Side-chain substitutions in a minibinder against a PEP-utilising enzyme mobile domain

The starting design was a 64-residue minibinder that rested two helices against its target, the PEP-utilising enzyme mobile domain-containing protein from Candidatus Kuenenbacteria. All structures and binding effects described here were computed rather than measured.

Target sequence: MMMGIQLIKNWNNSMAKKETDLKGITASPGIVEGKVLIIKNPAKPVEPKRGCIIVTTFTTPVIALALTEAAGIICEKGGLTCHAAIIAREFNIPCIVGVKNTLKRLKNNQTIILDANKGKIYEA

Starting binder sequence: PPLTPAERAAQQVRGRAMRRHLRELARLERLAETSPRARRAYYRLERVIDRMEERALERDRRRQ

The predicted pose of the binder on its target:
Amino acid sequence: MMMGIQLIKNWNNSMAKKETDLKGITASPGIVEGKVLIIKNPAKPVEPKRGCIIVTTFTTPVIALALTEAAGIICEKGGLTCHAAIIAREFNIPCIVGVKNTLKRLKNNQTIILDANKGKIYEA
Amino acid sequence: PPLTPAERAAQQVRGRAMRRHLRELARLERLAETSPRARRAYYRLERVIDRMEERALERDRRRQ
């Protein structure tokens, strides 16, 4: 029954991430794991949190400072030319947009994997 | 399509500059409450950042 170390690692990798039903449009490619920072009101300043994955409806200049420390961005609204997409590409960080229901499905401080190459989100 | 090495290097330079400008904008915002000089500098920097975003959008169009 006991498989080798390689099989245990493969089983653990499969169980370590679980695909959600959240899908989006790739605005900036890449894969990153990090803690979610929920921004419910992008019109109010938010303290930066290094290495977080920002989850919000859309980005604005008001929260741009928080974006400087982000490792990734997920937006419910927007397309390839929206503010979040432009910023993410300039910062070379993963970003998906148009991800419906993200704010309801994800929790602040939740660890996720953002696979912006596939437009998908995994729970770690 | 993937960026060439030259394009990636330019992106990194622009990204560092934009991060630097955004951090300075936040500093000026705090000072602008009591300093008209800081308020004017804030609006000048905001326009610089707006132009950087416009250029980024234009670069995206050319790559399509």

On binder helix 1, M18, R19, L22 and A26 covered a largely nonpolar patch formed by target A64, L65, T68 and F91. Binder Q11 and R19 hydrogen-bonded to the target backbone at R89 and T68, respectively, while R14 and R23 formed salt bridges with target E90 and E69. On helix 2, E53 hydrogen-bonded to target H83, A56 lay against target E90, L57 met target T81 and I86, and D60 paired with target R89. Substituted positions below all belong to the binder, and each variant was built on and compared with the current lead.

1. E to R at position 46 was predicted to boost binding. The glutamate, on helix 2, had made no stable target contact, and the arginine only grazed target P61. So light a contact explains little, although the charge reversal may have altered longer-range electrostatics. This variant became the current lead.

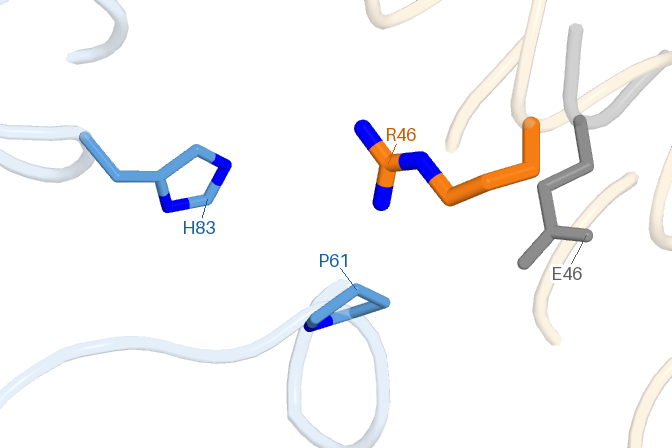
E to R at position 46 near target P61 and H83, with the old side chain in gray, the new one in orange and target residues in blue. The close-ups each come from a single predicted structure, whose polar contacts are dashed; the text goes by what most predictions agree on, which may be fewer bonds.

2. With R to W at position 8 and G to N at position 15, computed binding went down. On helix 1, R8 had brushed target N92, whereas W8 found no lasting partner. G15 had been in marginal contact with target E90 and F91, and N15 hydrogen-bonded to the E90 backbone and leaned on F91. Elsewhere, binder L22 gained contact with target L65, but binder Q11 lost its hydrogen bond to the target R89 backbone. Accommodating a side chain at position 15 may have shifted the helix, though neither substitution was tested alone. Neither was kept.

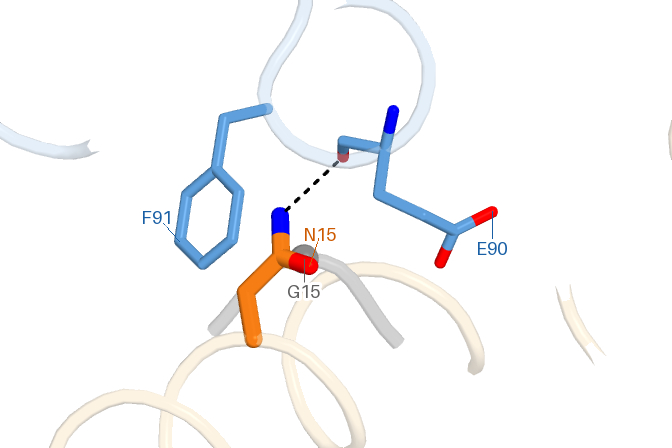
G to N at position 15, beside target E90 and F91.

3. The combination of R to N at position 8, R to S at position 19, R to Y at position 23 and E to I at position 53 was computed to be strongly unfavorable. In the current lead, R19 had engaged target T68 and F91, R23 had paired with target E69, and E53 had hydrogen-bonded to target H83, while R8 was peripheral. The variant could not be placed reliably on the target, so its contacts were unknown. Removing several polar interactions at once was a plausible cause, and the lead was unchanged.

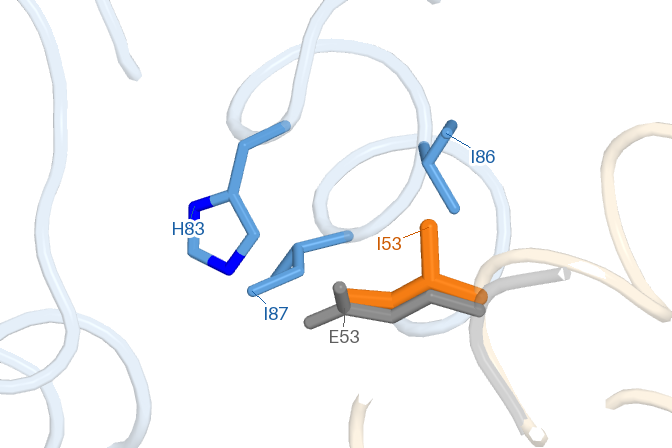
E to I at position 53, with the variant overlaid on the earlier pose near target H83, I86 and I87.

4. Computed binding fell sharply with R to K at position 14, L to Y at position 25, E to L at position 29 and A to E at position 56. Binder R14 and A56 had both contacted target E90, whereas L25 and E29 had only skimmed the loop around target P61. No dependable binding geometry emerged. A glutamate at position 56 might repel E90, and lysine might reproduce the arginine salt bridge poorly, but these effects could not be separated. The variant was discarded.

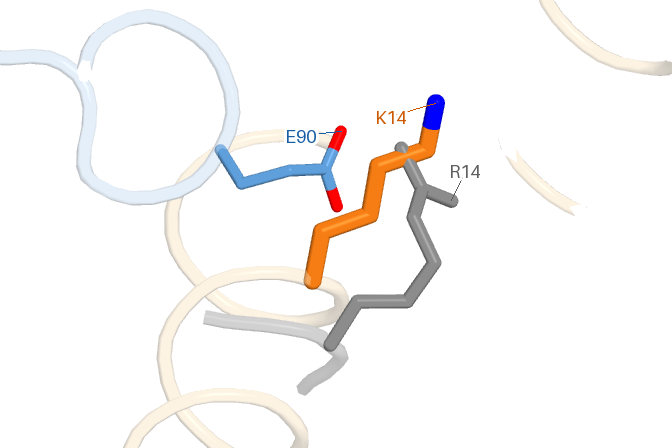
R to K at position 14, superimposed on the earlier pose beside target E90.

5. R to Y at position 19, made alone, was predicted to diminish binding. The arginine had lain across target T68 and F91 while donating a hydrogen bond to the T68 backbone. The tyrosine variant had no well-defined placement. A rigid aromatic ring probably could not supply the same combination of flexible packing and a polar tip, and R19 was retained.

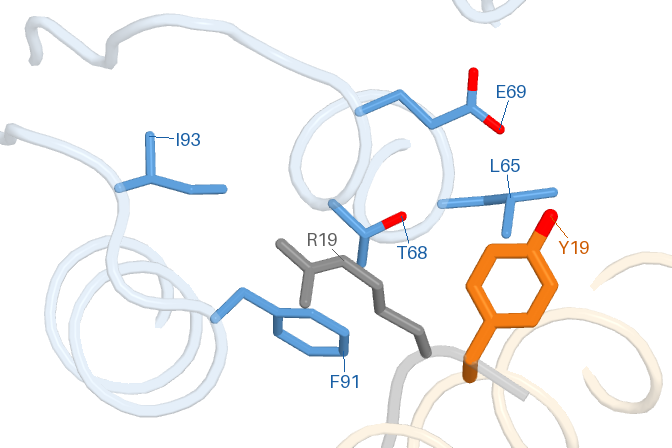
R to Y at position 19, among target L65, T68, E69, F91 and I93.

6. Q to R at position 11 together with M to L at position 18 was computed to be favorable. R11 preserved the hydrogen bond to the target R89 backbone, added one to target N92, and lay along E90 and N92. L18 kept the methionine's contact with target F91 but not that with E90. The longer reach of arginine offered a likely explanation, although leucine may also have contributed. Both substitutions were carried forward.

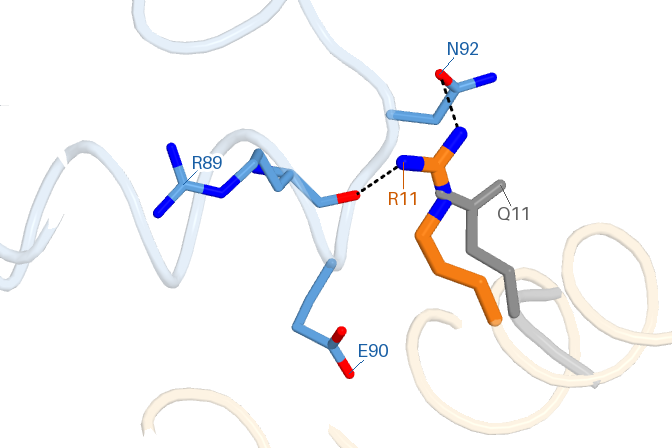
Q to R at position 11, with target R89, E90 and N92.

7. After L to G at position 22, computed binding went down. The leucine had rested on target A64 and T68; the glycine made no persistent contact, and the binder adopted a different pose. Position 22 therefore appeared to help seat helix 1, though the low helix propensity of glycine could also have mattered. The current lead kept its leucine.

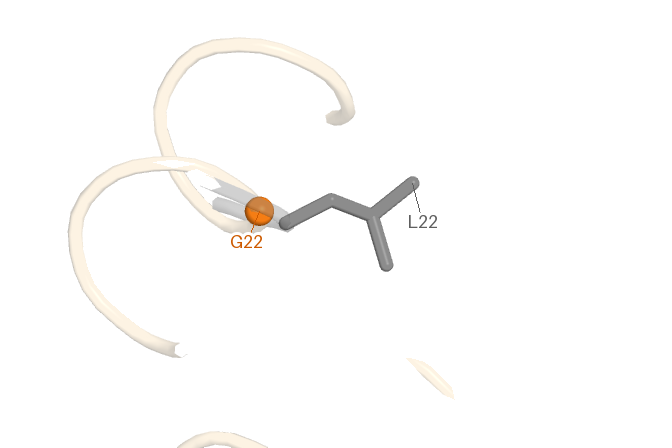
L to G at position 22, with the old binder overlaid on the new pose and no target residue near enough to be drawn.

8. R to Q at position 11, L to M at position 18, R to I at position 23 and E to I at position 53 were together predicted to diminish binding greatly. The first two reversed variant 6, leaving Q11 with only its backbone hydrogen bond and M18 against target F91. I23 still touched target L65 but could not pair with E69, and I53 exchanged the hydrogen bond to target H83 for nonpolar contact with H83 and I86. The reversal probably accounted for part of the loss, and none of the four was adopted.

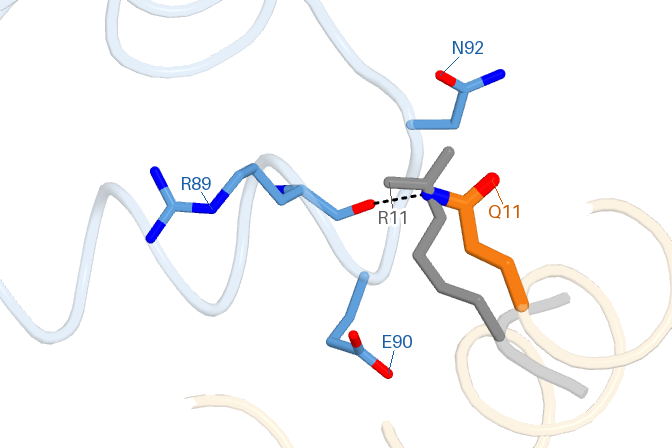
R to Q at position 11, with target R89, E90 and N92.

9. Computed binding went up with R to E at position 55 and R to G at position 61, both on helix 2. Position 55 had no stable target contact before or after, and G61 lost the arginine's faint contact with target T81. The contacts did not explain the gain. The pair entered the current lead.

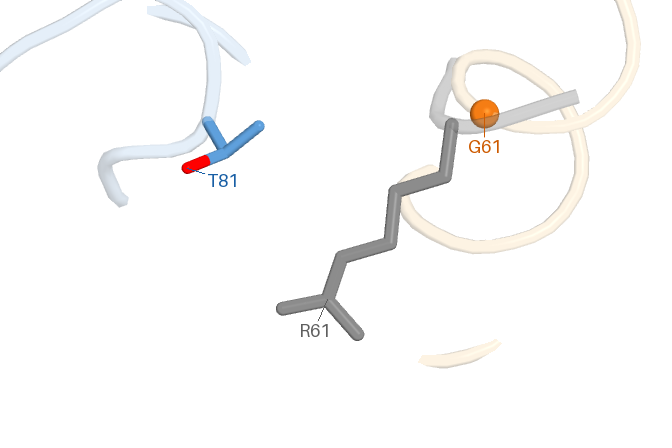
R to G at position 61, near target T81.

10. A variant carrying R to Y at both position 11 and position 23 was computed to be highly unfavorable. R11 had hydrogen-bonded to the target R89 backbone, and R23 had contacted target L65 and paired with E69. The new complex was too uncertain to assign contacts. Two bulky rings may have fitted poorly, and two positive charges were lost beside target glutamates. Both arginines stayed in the lead.

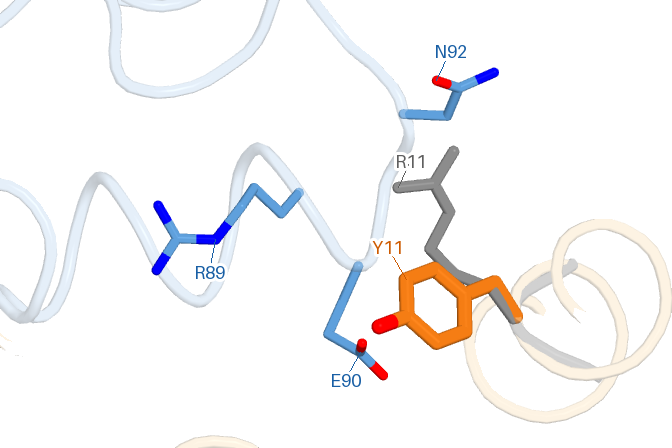
R to Y at position 11, overlaid on the earlier pose with target R89, E90 and N92.

11. The single substitution L to S at position 18 was predicted to diminish binding severely. L18 had sat against the ring of target F91, and the serine variant gave no reliable pose. A small polar side chain presumably left this aromatic surface poorly covered, consistent with both methionine and leucine having made the contact. L18 was retained.

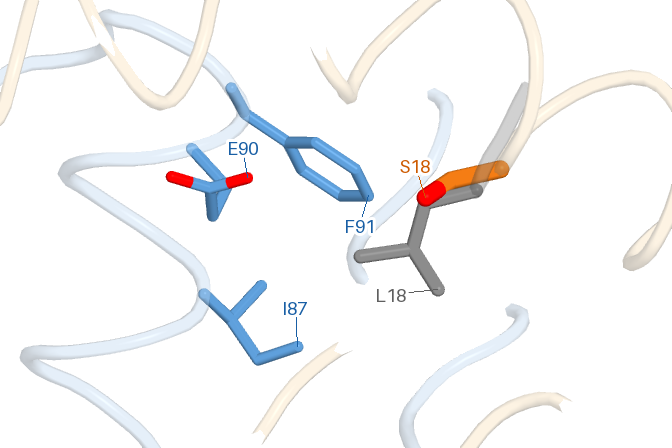
L to S at position 18, superimposed on the earlier pose near target I87, E90 and F91.

12. When E to I at position 53 was combined with D to N at position 60, computed binding dropped steeply. E53 had hydrogen-bonded to target H83, and D60 had formed a salt bridge with target R89. The variant's placement was unresolved, but isoleucine cannot make that hydrogen bond and asparagine lacks the charge for the bridge. Either loss could have contributed, and the pair was not kept.

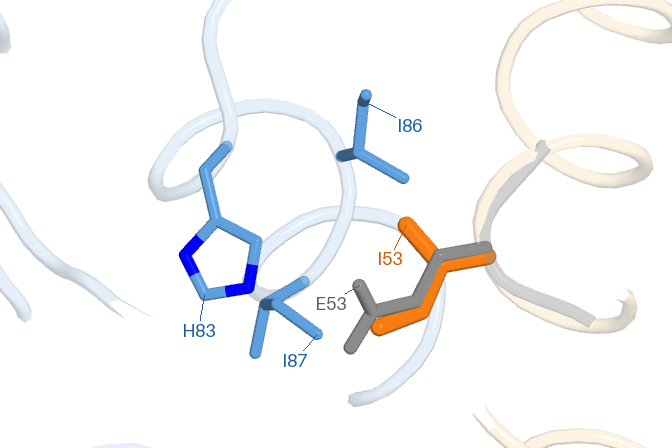
E to I at position 53, laid over the earlier pose with target H83, I86 and I87.

13. R to N at position 11 was, on its own, computed to be very unfavorable. Whereas R11 had hydrogen-bonded to the target R89 backbone and lain against R89 and E90, N11 scarcely reached either residue. A new hydrogen bond from binder R19 to the target F91 backbone did not compensate. Since glutamine and arginine both reached the R89 backbone, asparagine was probably too short. The current lead kept R11.

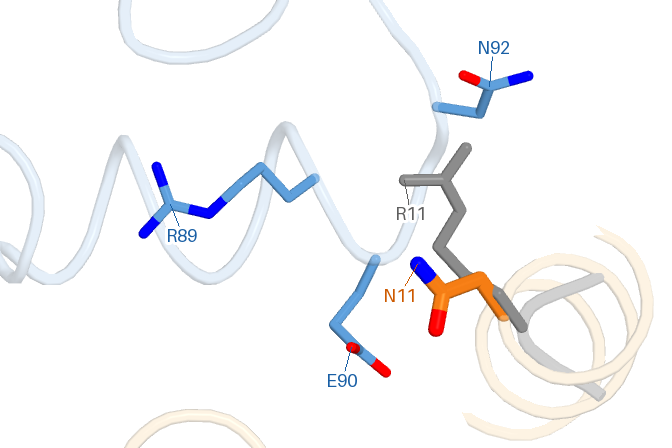
R to N at position 11, with target R89, E90 and N92.

14. L to F at position 22, R to I at position 23, E to L at position 53 and E to A at position 54 were together predicted to boost binding greatly. F22 kept the leucine's contacts with target A64 and T68 and extended to L67, I87 and F91, spanning two target helices. I23 stayed on target L65 without the E69 salt bridge, L53 lay against target I86 and I87 without the H83 hydrogen bond, and position 54 remained free of stable contacts. Broader hydrophobic burial plausibly outweighed the lost polar interactions, although no single substitution could be credited. All four passed into the current lead.

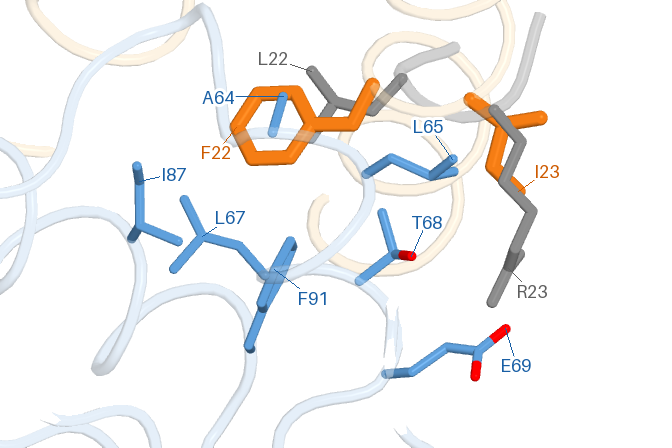
L to F at position 22 and R to I at position 23, with target A64, L65, L67, T68, E69, I87 and F91.

15. Computed binding went far down with R to M at position 19, F to A at position 22, E to D at position 29 and L to R at position 53. No trustworthy pose was obtained. Methionine could not replace the R19 hydrogen bond to target T68, alanine would vacate the space filled by F22, and arginine would bring a charge to target I86 and I87. E29 had only grazed target P45 and V62. The loss may thus have had several sources, and the variant was set aside.

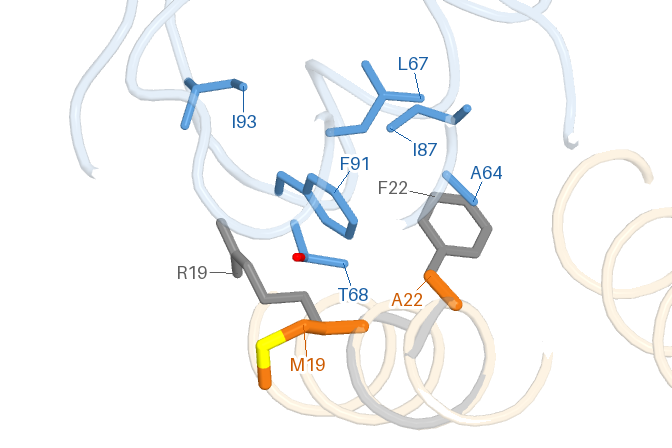
F to A at position 22 and R to M at position 19, overlaid on the earlier pose with target A64, L67, T68, I87, F91 and I93.

16. The set of R to M at position 19, I to K at position 23, L to F at position 53 and L to V at position 57 was computed to be strongly unfavorable. It removed the hydrogen-bonding group of R19 and altered the side chains covering target L65, T81, I86 and I87. The new contacts could not be determined. Every variant that replaced R19 fared worse, which suggested a shared cause, but a poorer fit along helix 2 was also possible. The current lead was unchanged.

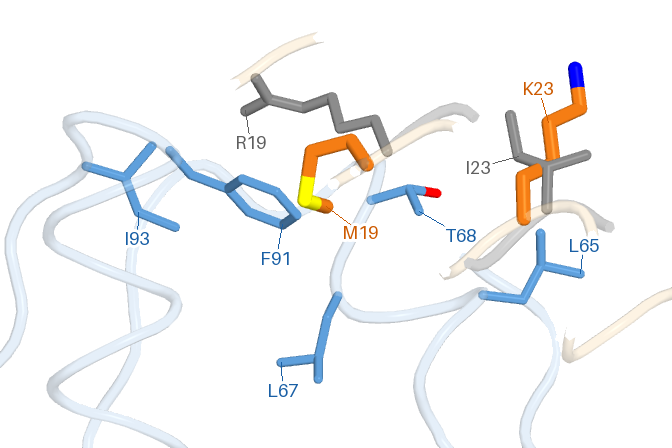
R to M at position 19 and I to K at position 23, superimposed on the earlier pose with target L65, L67, T68, F91 and I93.

Variant 14 was the best design overall, with a confidently modelled interface and predicted binding far above that of the start. It had accumulated R11, L18, F22, I23, R46, L53, A54, E55 and G61.

Final binder sequence: PPLTPAERAARQVRGRALRRHFIELARLERLAETSPRARRAYYRLRRVIDRMLAEALERDGRRQ

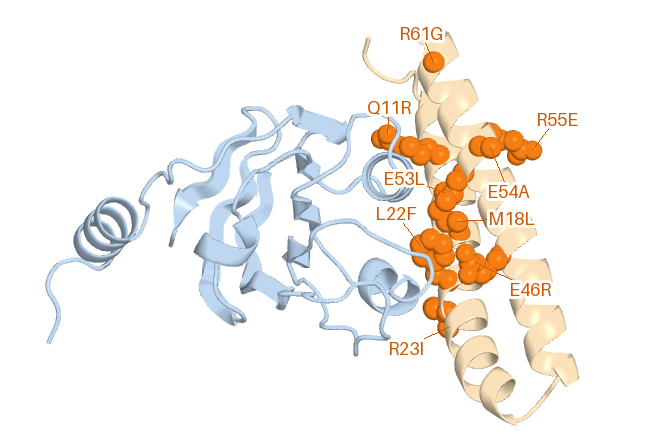
The final complex, with the target in pale blue, the binder in pale orange and side chains that differ from the start as orange spheres.

The predictions favored a hydrophobic center bordered by polar anchors. At the center, the preferred binder had leucine at position 18 on target F91, phenylalanine at 22 between the target helices, I23 and A26 over target L65, and leucines at 53 and 57 around target I86. At the border, the predictions favored long arginines at 11 and 19 that reached the target backbone at R89 and T68. Binder R14 and D60, paired with target E90 and R89, and the small A56 were also retained, though they were only varied alongside other positions. R46 and the E55/G61 pair were favorable for reasons the contacts left unclear. The changes the predictions most clearly disfavored were a short side chain at 11, a small polar one at 18, tyrosine at 19 and removal of the side chain at 22.